The target is a bacterial thiamine-binding protein domain-containing protein.

Target sequence: MSVLLEFSMFPIDKGESISEYVSRVLSVIDGGGVSYRLTAMGTVLETETLDDALRFIREGYAKLEPDCNRVSVYAKLDIRKGKSGRMQQKVESVEKKVGKKLKTA

Starting nanobody, numbered sequentially: QWQLVESGGGLVQAGGSLRLSCTASGFTGILLMMGWYRQTAGNEREWVAFIDIYLNPIYADSVKGRFTISRDNAKNTVYLQMNSLKPEDTAVYYCAAIVMDWGDAKMYWGQGTPVTVSS

All structures and effects on binding described here are computer predictions, not measurements.

Q: In CDR1, binder L32 rests against target F10 and Y74. What does L32E do?

A: It is predicted to be severely damaging, leaving no reliable binding pose. Burying a charge against these aromatic rings is probably costly.

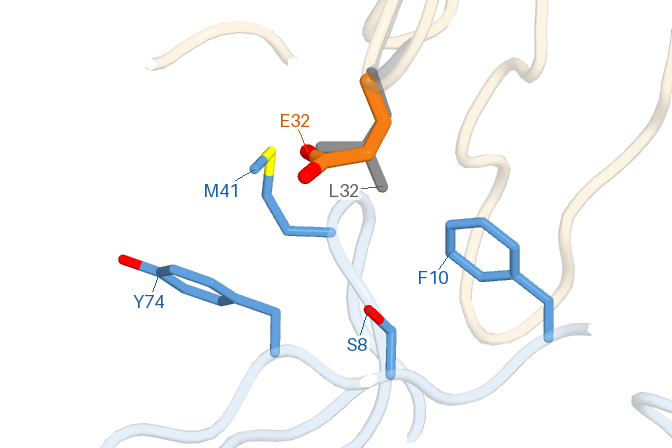
L32E near target S8, F10, M41 and Y74, with the old side chain gray, the new orange and target residues blue. Here and below, any dashes link polar atoms that lie close in one sampled model; a bond that most other predictions lack is treated as absent in the text.

Q: In CDR3, binder D104 and the A105 backbone hydrogen-bond to target S19, and A105 touches target F10. How does D104N with A105S fare?

A: The modelled interaction gets much weaker, and the binder's placement becomes uncertain. Either change could be responsible.

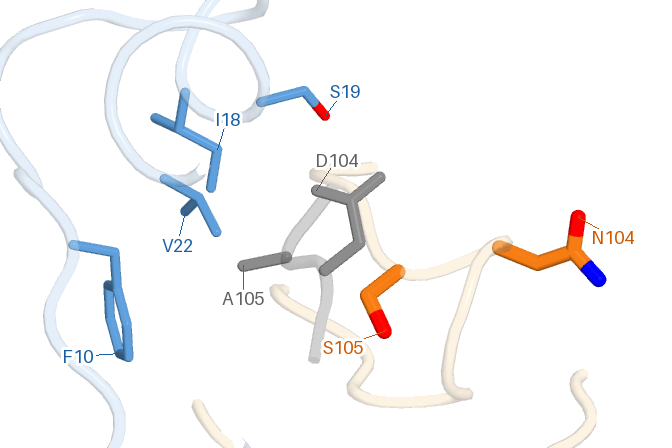
D104N and A105S on the parent pose, near target F10, I18, S19 and V22.

Q: Binder L32 and M33 both contact target F10, while binder K106 grazes target I18 and S19. What about L32F, M33I and K106H?

A: This design is expected to hurt. F32 adds target M41, I33 keeps F10 and H106 hydrogen-bonds to S19, but binder A105 leaves F10. These contacts do not clearly explain the decline.

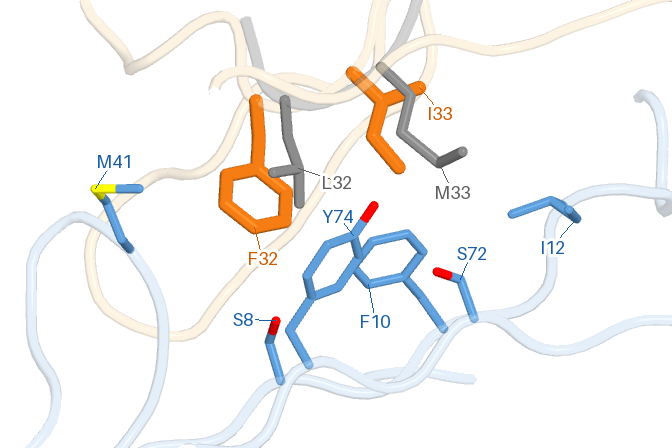
L32F and M33I near target F10, M41 and Y74.

Q: Binder W102 lies against target L38 and T39, sharing a backbone hydrogen bond with T39. What follows from W102V?

A: Heavy damage is predicted, with no dependable pose. Valine is probably too small to cover this patch.

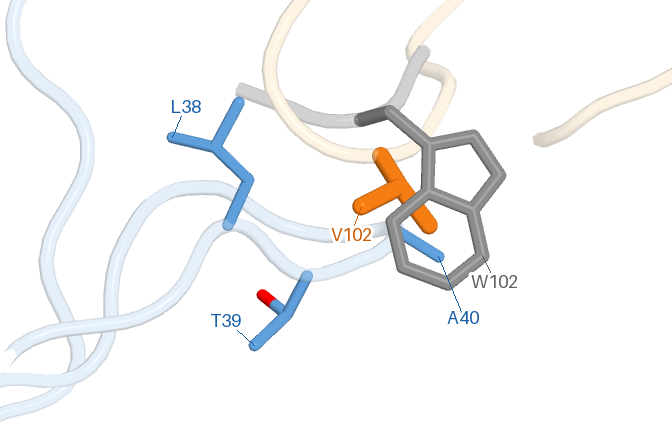
W102V on the parent pose, near target L38, T39 and A40.

Q: Binder L32 and Y54 both touch target Y74. What happens with L32F and Y54V?

A: The modelled interaction weakens sharply, and no clear pose emerges. Removing the ring at 54 may cost packing, but that change is not tested alone.

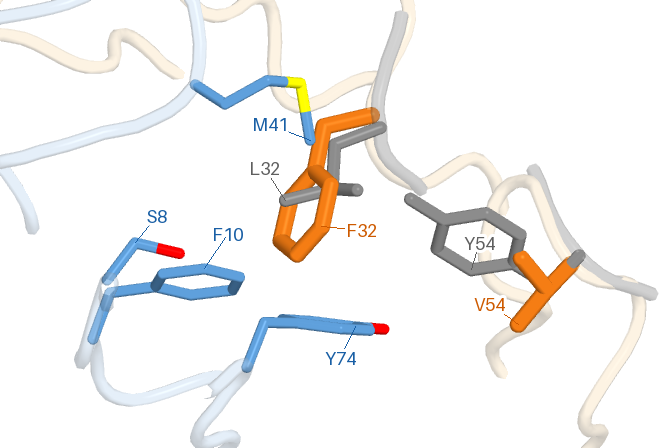
L32F and Y54V on the parent pose, near target F10, M41 and Y74.

Q: Binder Y59 brushes target R70, while binder G103 and D104 hydrogen-bond to target T39 and S19, respectively. How do Y59F, G103N and D104M fare?

A: They are predicted to be damaging. The F59 backbone bonds to R70, and N103 adds target L38, G42 and T43. However, M104 has no stable partner, binder W102 loses its T39 bond and binder A105 leaves target F10, which may outweigh the gains.

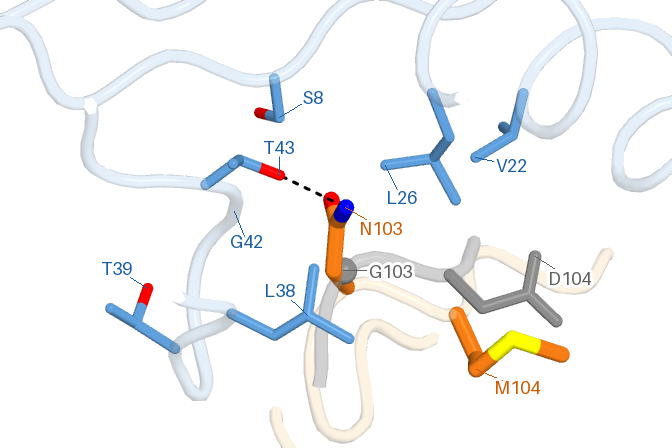
G103N and D104M near target L38, T39, G42 and T43.

Q: The backbones of binder G103 and A105 bond to target T39 and S19, respectively. What do G103M and A105S do?

A: They are expected to hurt badly, leaving the pose unresolved. Methionine may crowd the close backbone pairing, though A105S could also contribute.

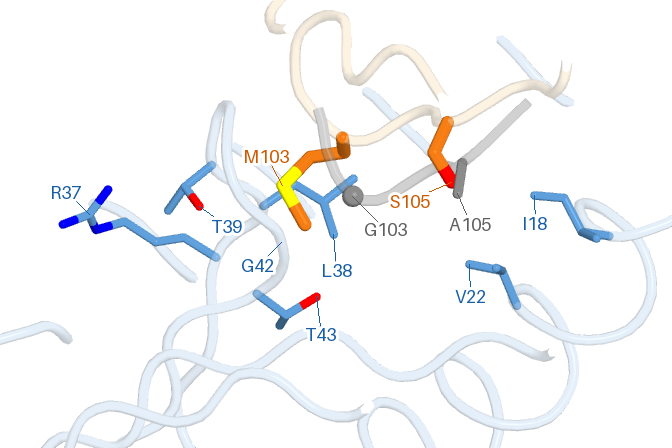
G103M and A105S on the parent pose, near target I18, L38 and T39.

Q: Binder L32 and M33 meet target F10, and binder G103 pairs with target T39. What comes of L32F, M33F and G103V?

A: The modelled interaction is far weaker, with no trustworthy pose. Added bulk may overfill either site.

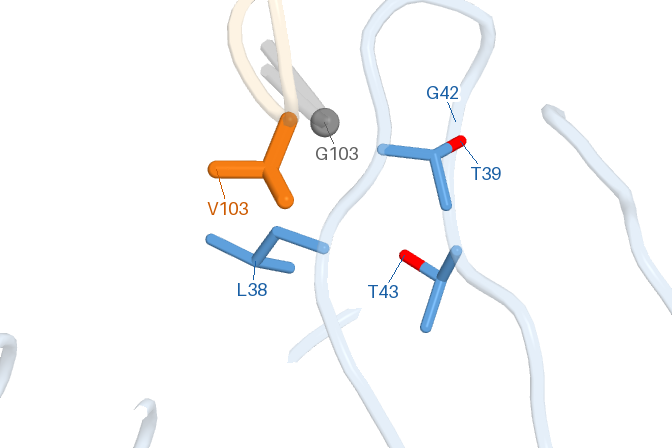
G103V on the parent pose, near target L38, T39, G42 and T43.

Q: Binder M33 sits against target F10. What does M33W do alone?

A: It is predicted to be highly damaging, and the binder cannot be placed reliably. A large, rigid ring probably does not fit where flexible methionine does.

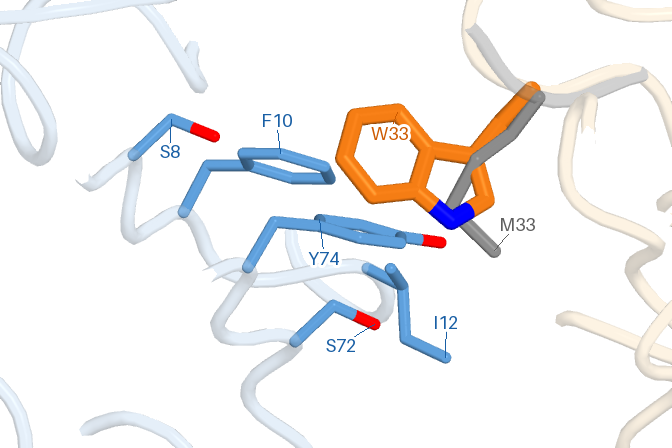
M33W on the parent pose, near target F10, I12 and Y74.

Q: Binder I58 contacts target R70, binder Y59 skims it, and binder K106 grazes target I18 and S19. What about I58W, Y59W and K106Y?

A: Together they are expected to hurt. Both tryptophans only brush R70, and Y106 finds no lasting contact, so the larger rings seem to add no useful packing.

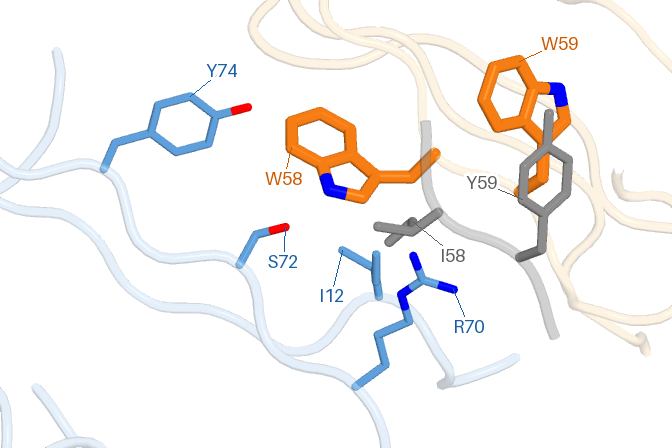
I58W and Y59W near target I12, R70, S72 and Y74.

Q: Binder D104 hydrogen-bonds to target S19. What follows from D104H?

A: The modelled interaction gets stronger, and this design becomes the parent sequence. H104 settles against target L26, and binder M33 gains target I12. Histidine's ring may suit the nonpolar helix surface, apparently outweighing the loss of the S19 bond, binder W102's bond to target T39 and binder A105's contact with target F10.

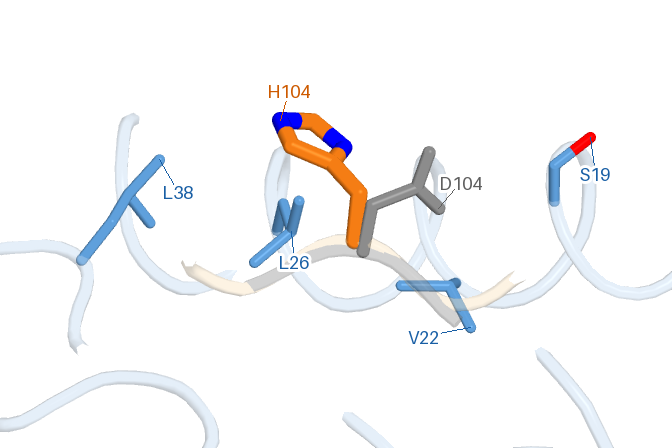
D104H near target S19, V22, L26 and L38.

Q: Binder D101 grazes target A40, binder W102 covers target L38 to A40, and binder G103 pairs with target T39. How do D101H, W102Q and G103V fare?

A: Severe damage is predicted, with no convincing pose. Losing the aromatic ring or crowding the glycine site could each explain it.

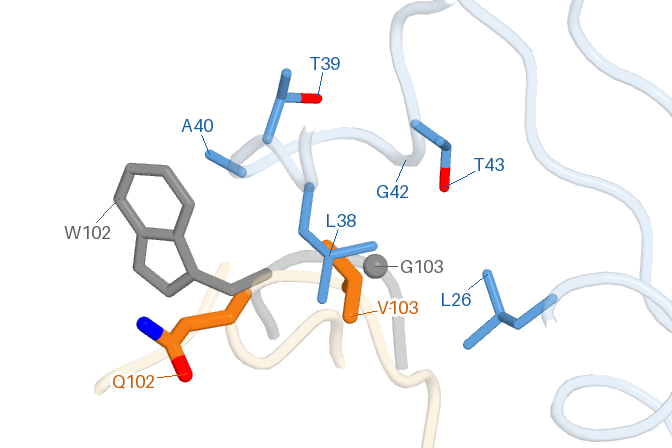
W102Q and G103V on the parent pose, near target L38, T39 and A40.

Q: Binder L32 touches target F10 and Y74, while binder D101 hardly reaches target A40. What do L32M and D101S do?

A: They are predicted to be advantageous, and both join the parent sequence. M32 adds target M41, while S101 stays peripheral. Binder W102 and G103 gain backbone bonds to target T39 and G42, respectively, though binder M100 leaves M41 and W102 leaves A40. Flexible methionine may fit better, but the two changes cannot be separated.

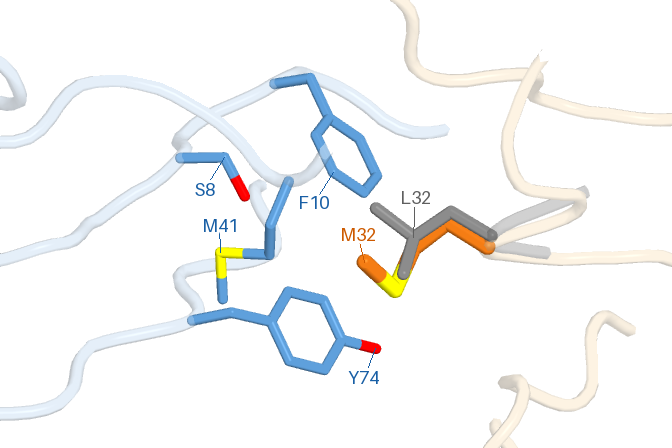
L32M near target S8, F10, M41 and Y74.

Q: Binder I98 contacts target F10 and I18, and binder M107 rests on target G15. What happens with I98L and M107I?

A: The pair is expected to hurt greatly. The pose shifts, placing L98 on target V22 and I107 by target E16, I18 and S19. Despite a new salt bridge from binder R45 to E16, binder M32 loses target F10 and Y74. Side-chain shape seems to matter as well as hydrophobicity.

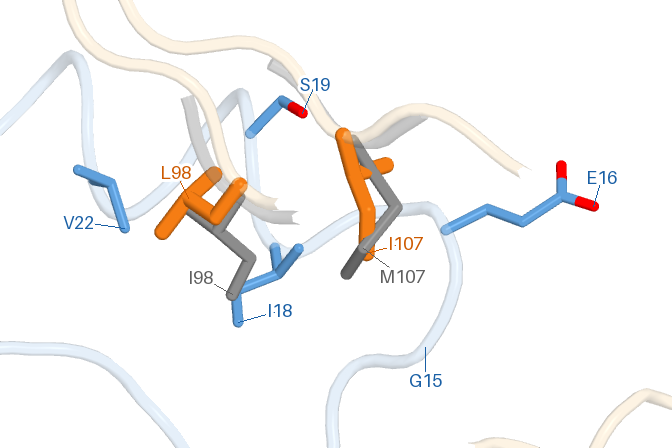
I98L and M107I near target E16, I18 and V22, with the parent laid onto the new pose.

Q: Binder I53 has no consistent contact, binder I58 touches target I12 and R70, and binder W102 covers target L38 and T39. What comes of I53L, I58L and W102F?

A: This design is expected to help and becomes the parent sequence. L53 reaches target M41, L58 keeps I12, and F102 retains L38 and the T39 backbone bond. A smaller aromatic ring apparently suffices, and the M41 contact may contribute, though no change is isolated.

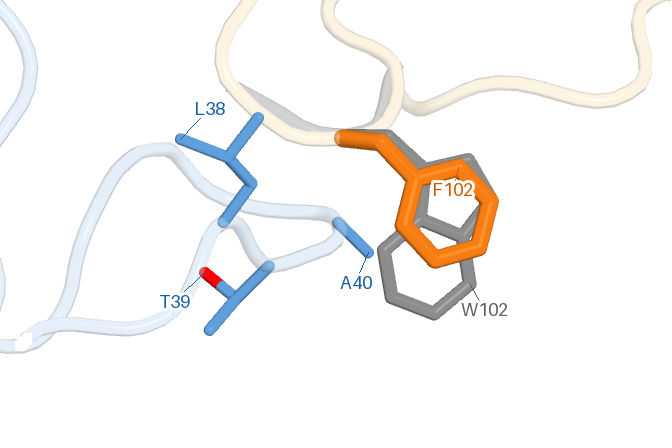
W102F near target L38, T39 and A40.

Q: Binder M32 and M100 both press against target F10 and M41. What about M32R with M100H?

A: The modelled interaction becomes much weaker, without a credible pose. This nonpolar patch probably disfavors charged or polar partners.

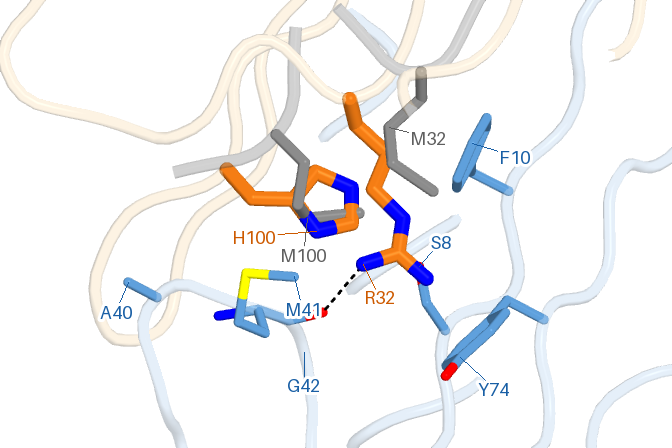
M32R and M100H near target F10, M41, G42 and Y74.

Q: Binder M32 meets target F10, M41 and Y74, binder I98 meets target F10, I12 and I18, and binder F102 meets target L38 and T39. How do M32W, I98L and F102I fare?

A: They are predicted to be very damaging. W32 loses Y74, L98 holds no stable contact, and I102 loses the T39 bond. The cost may be spread across all three sites.

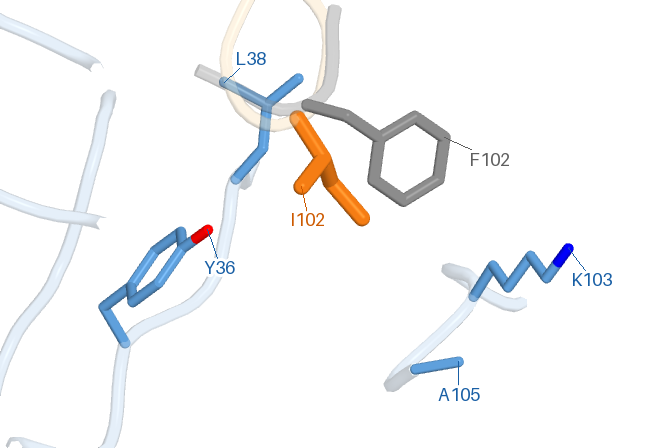
F102I near target Y36 and L38, with the parent laid onto the new pose.

Q: In CDR2, binder F50 lies against target I12. What does F50E do?

A: It is expected to hurt severely, and no reliable pose remains. A carboxylate is probably a poor substitute for a ring covering isoleucine.

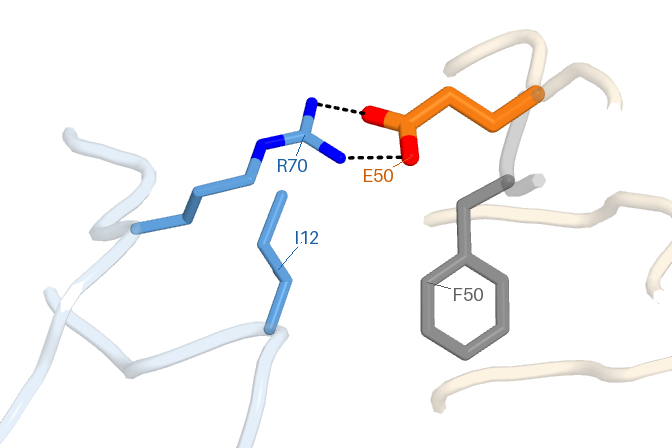
F50E near target I12 and R70.

The best design carries L32M, I53L, I58L, D101S, W102F and D104H. Its interface is confidently modelled, and its predicted interaction is far stronger than that of the starting nanobody.

Final sequence: QWQLVESGGGLVQAGGSLRLSCTASGFTGILMMMGWYRQTAGNEREWVAFIDLYLNPLYADSVKGRFTISRDNAKNTVYLQMNSLKPEDTAVYYCAAIVMSFGHAKMYWGQGTPVTVSS

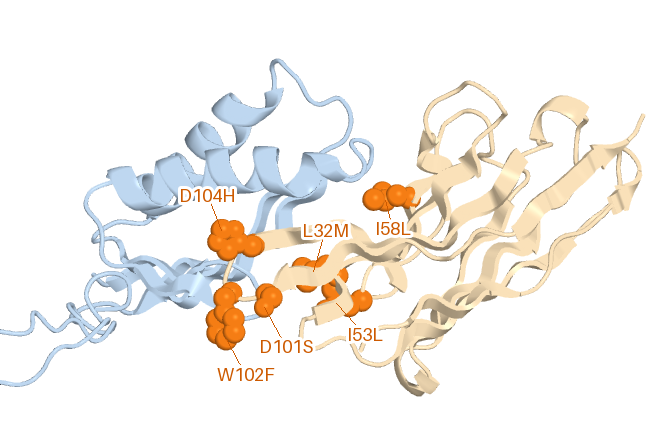
The final complex, with the target pale blue, the binder pale orange and changed side chains as orange spheres.

The predictions favor a closely fitted, nonpolar surface over target F10, I12, I18, M41 and Y74. On the binder, that means flexible methionines at 32, 33 and 100, isoleucine at 98, aromatic rings at 50 and 54, and perhaps leucines at 53 and 58. Binder Y37, W47, D52 and W109 also contact the target but are never varied.

In CDR3, they favor an aromatic residue at 102 against target L38, glycine at 103 for backbone bonds to target T39 and G42, and histidine at 104 against target L26.

They argue against charge at binder 32 or 50, tryptophan at 33 and valine at 102. Larger residues at 103, leucine at 98 and serine at 105 also look unfavorable, although these appear only alongside other changes.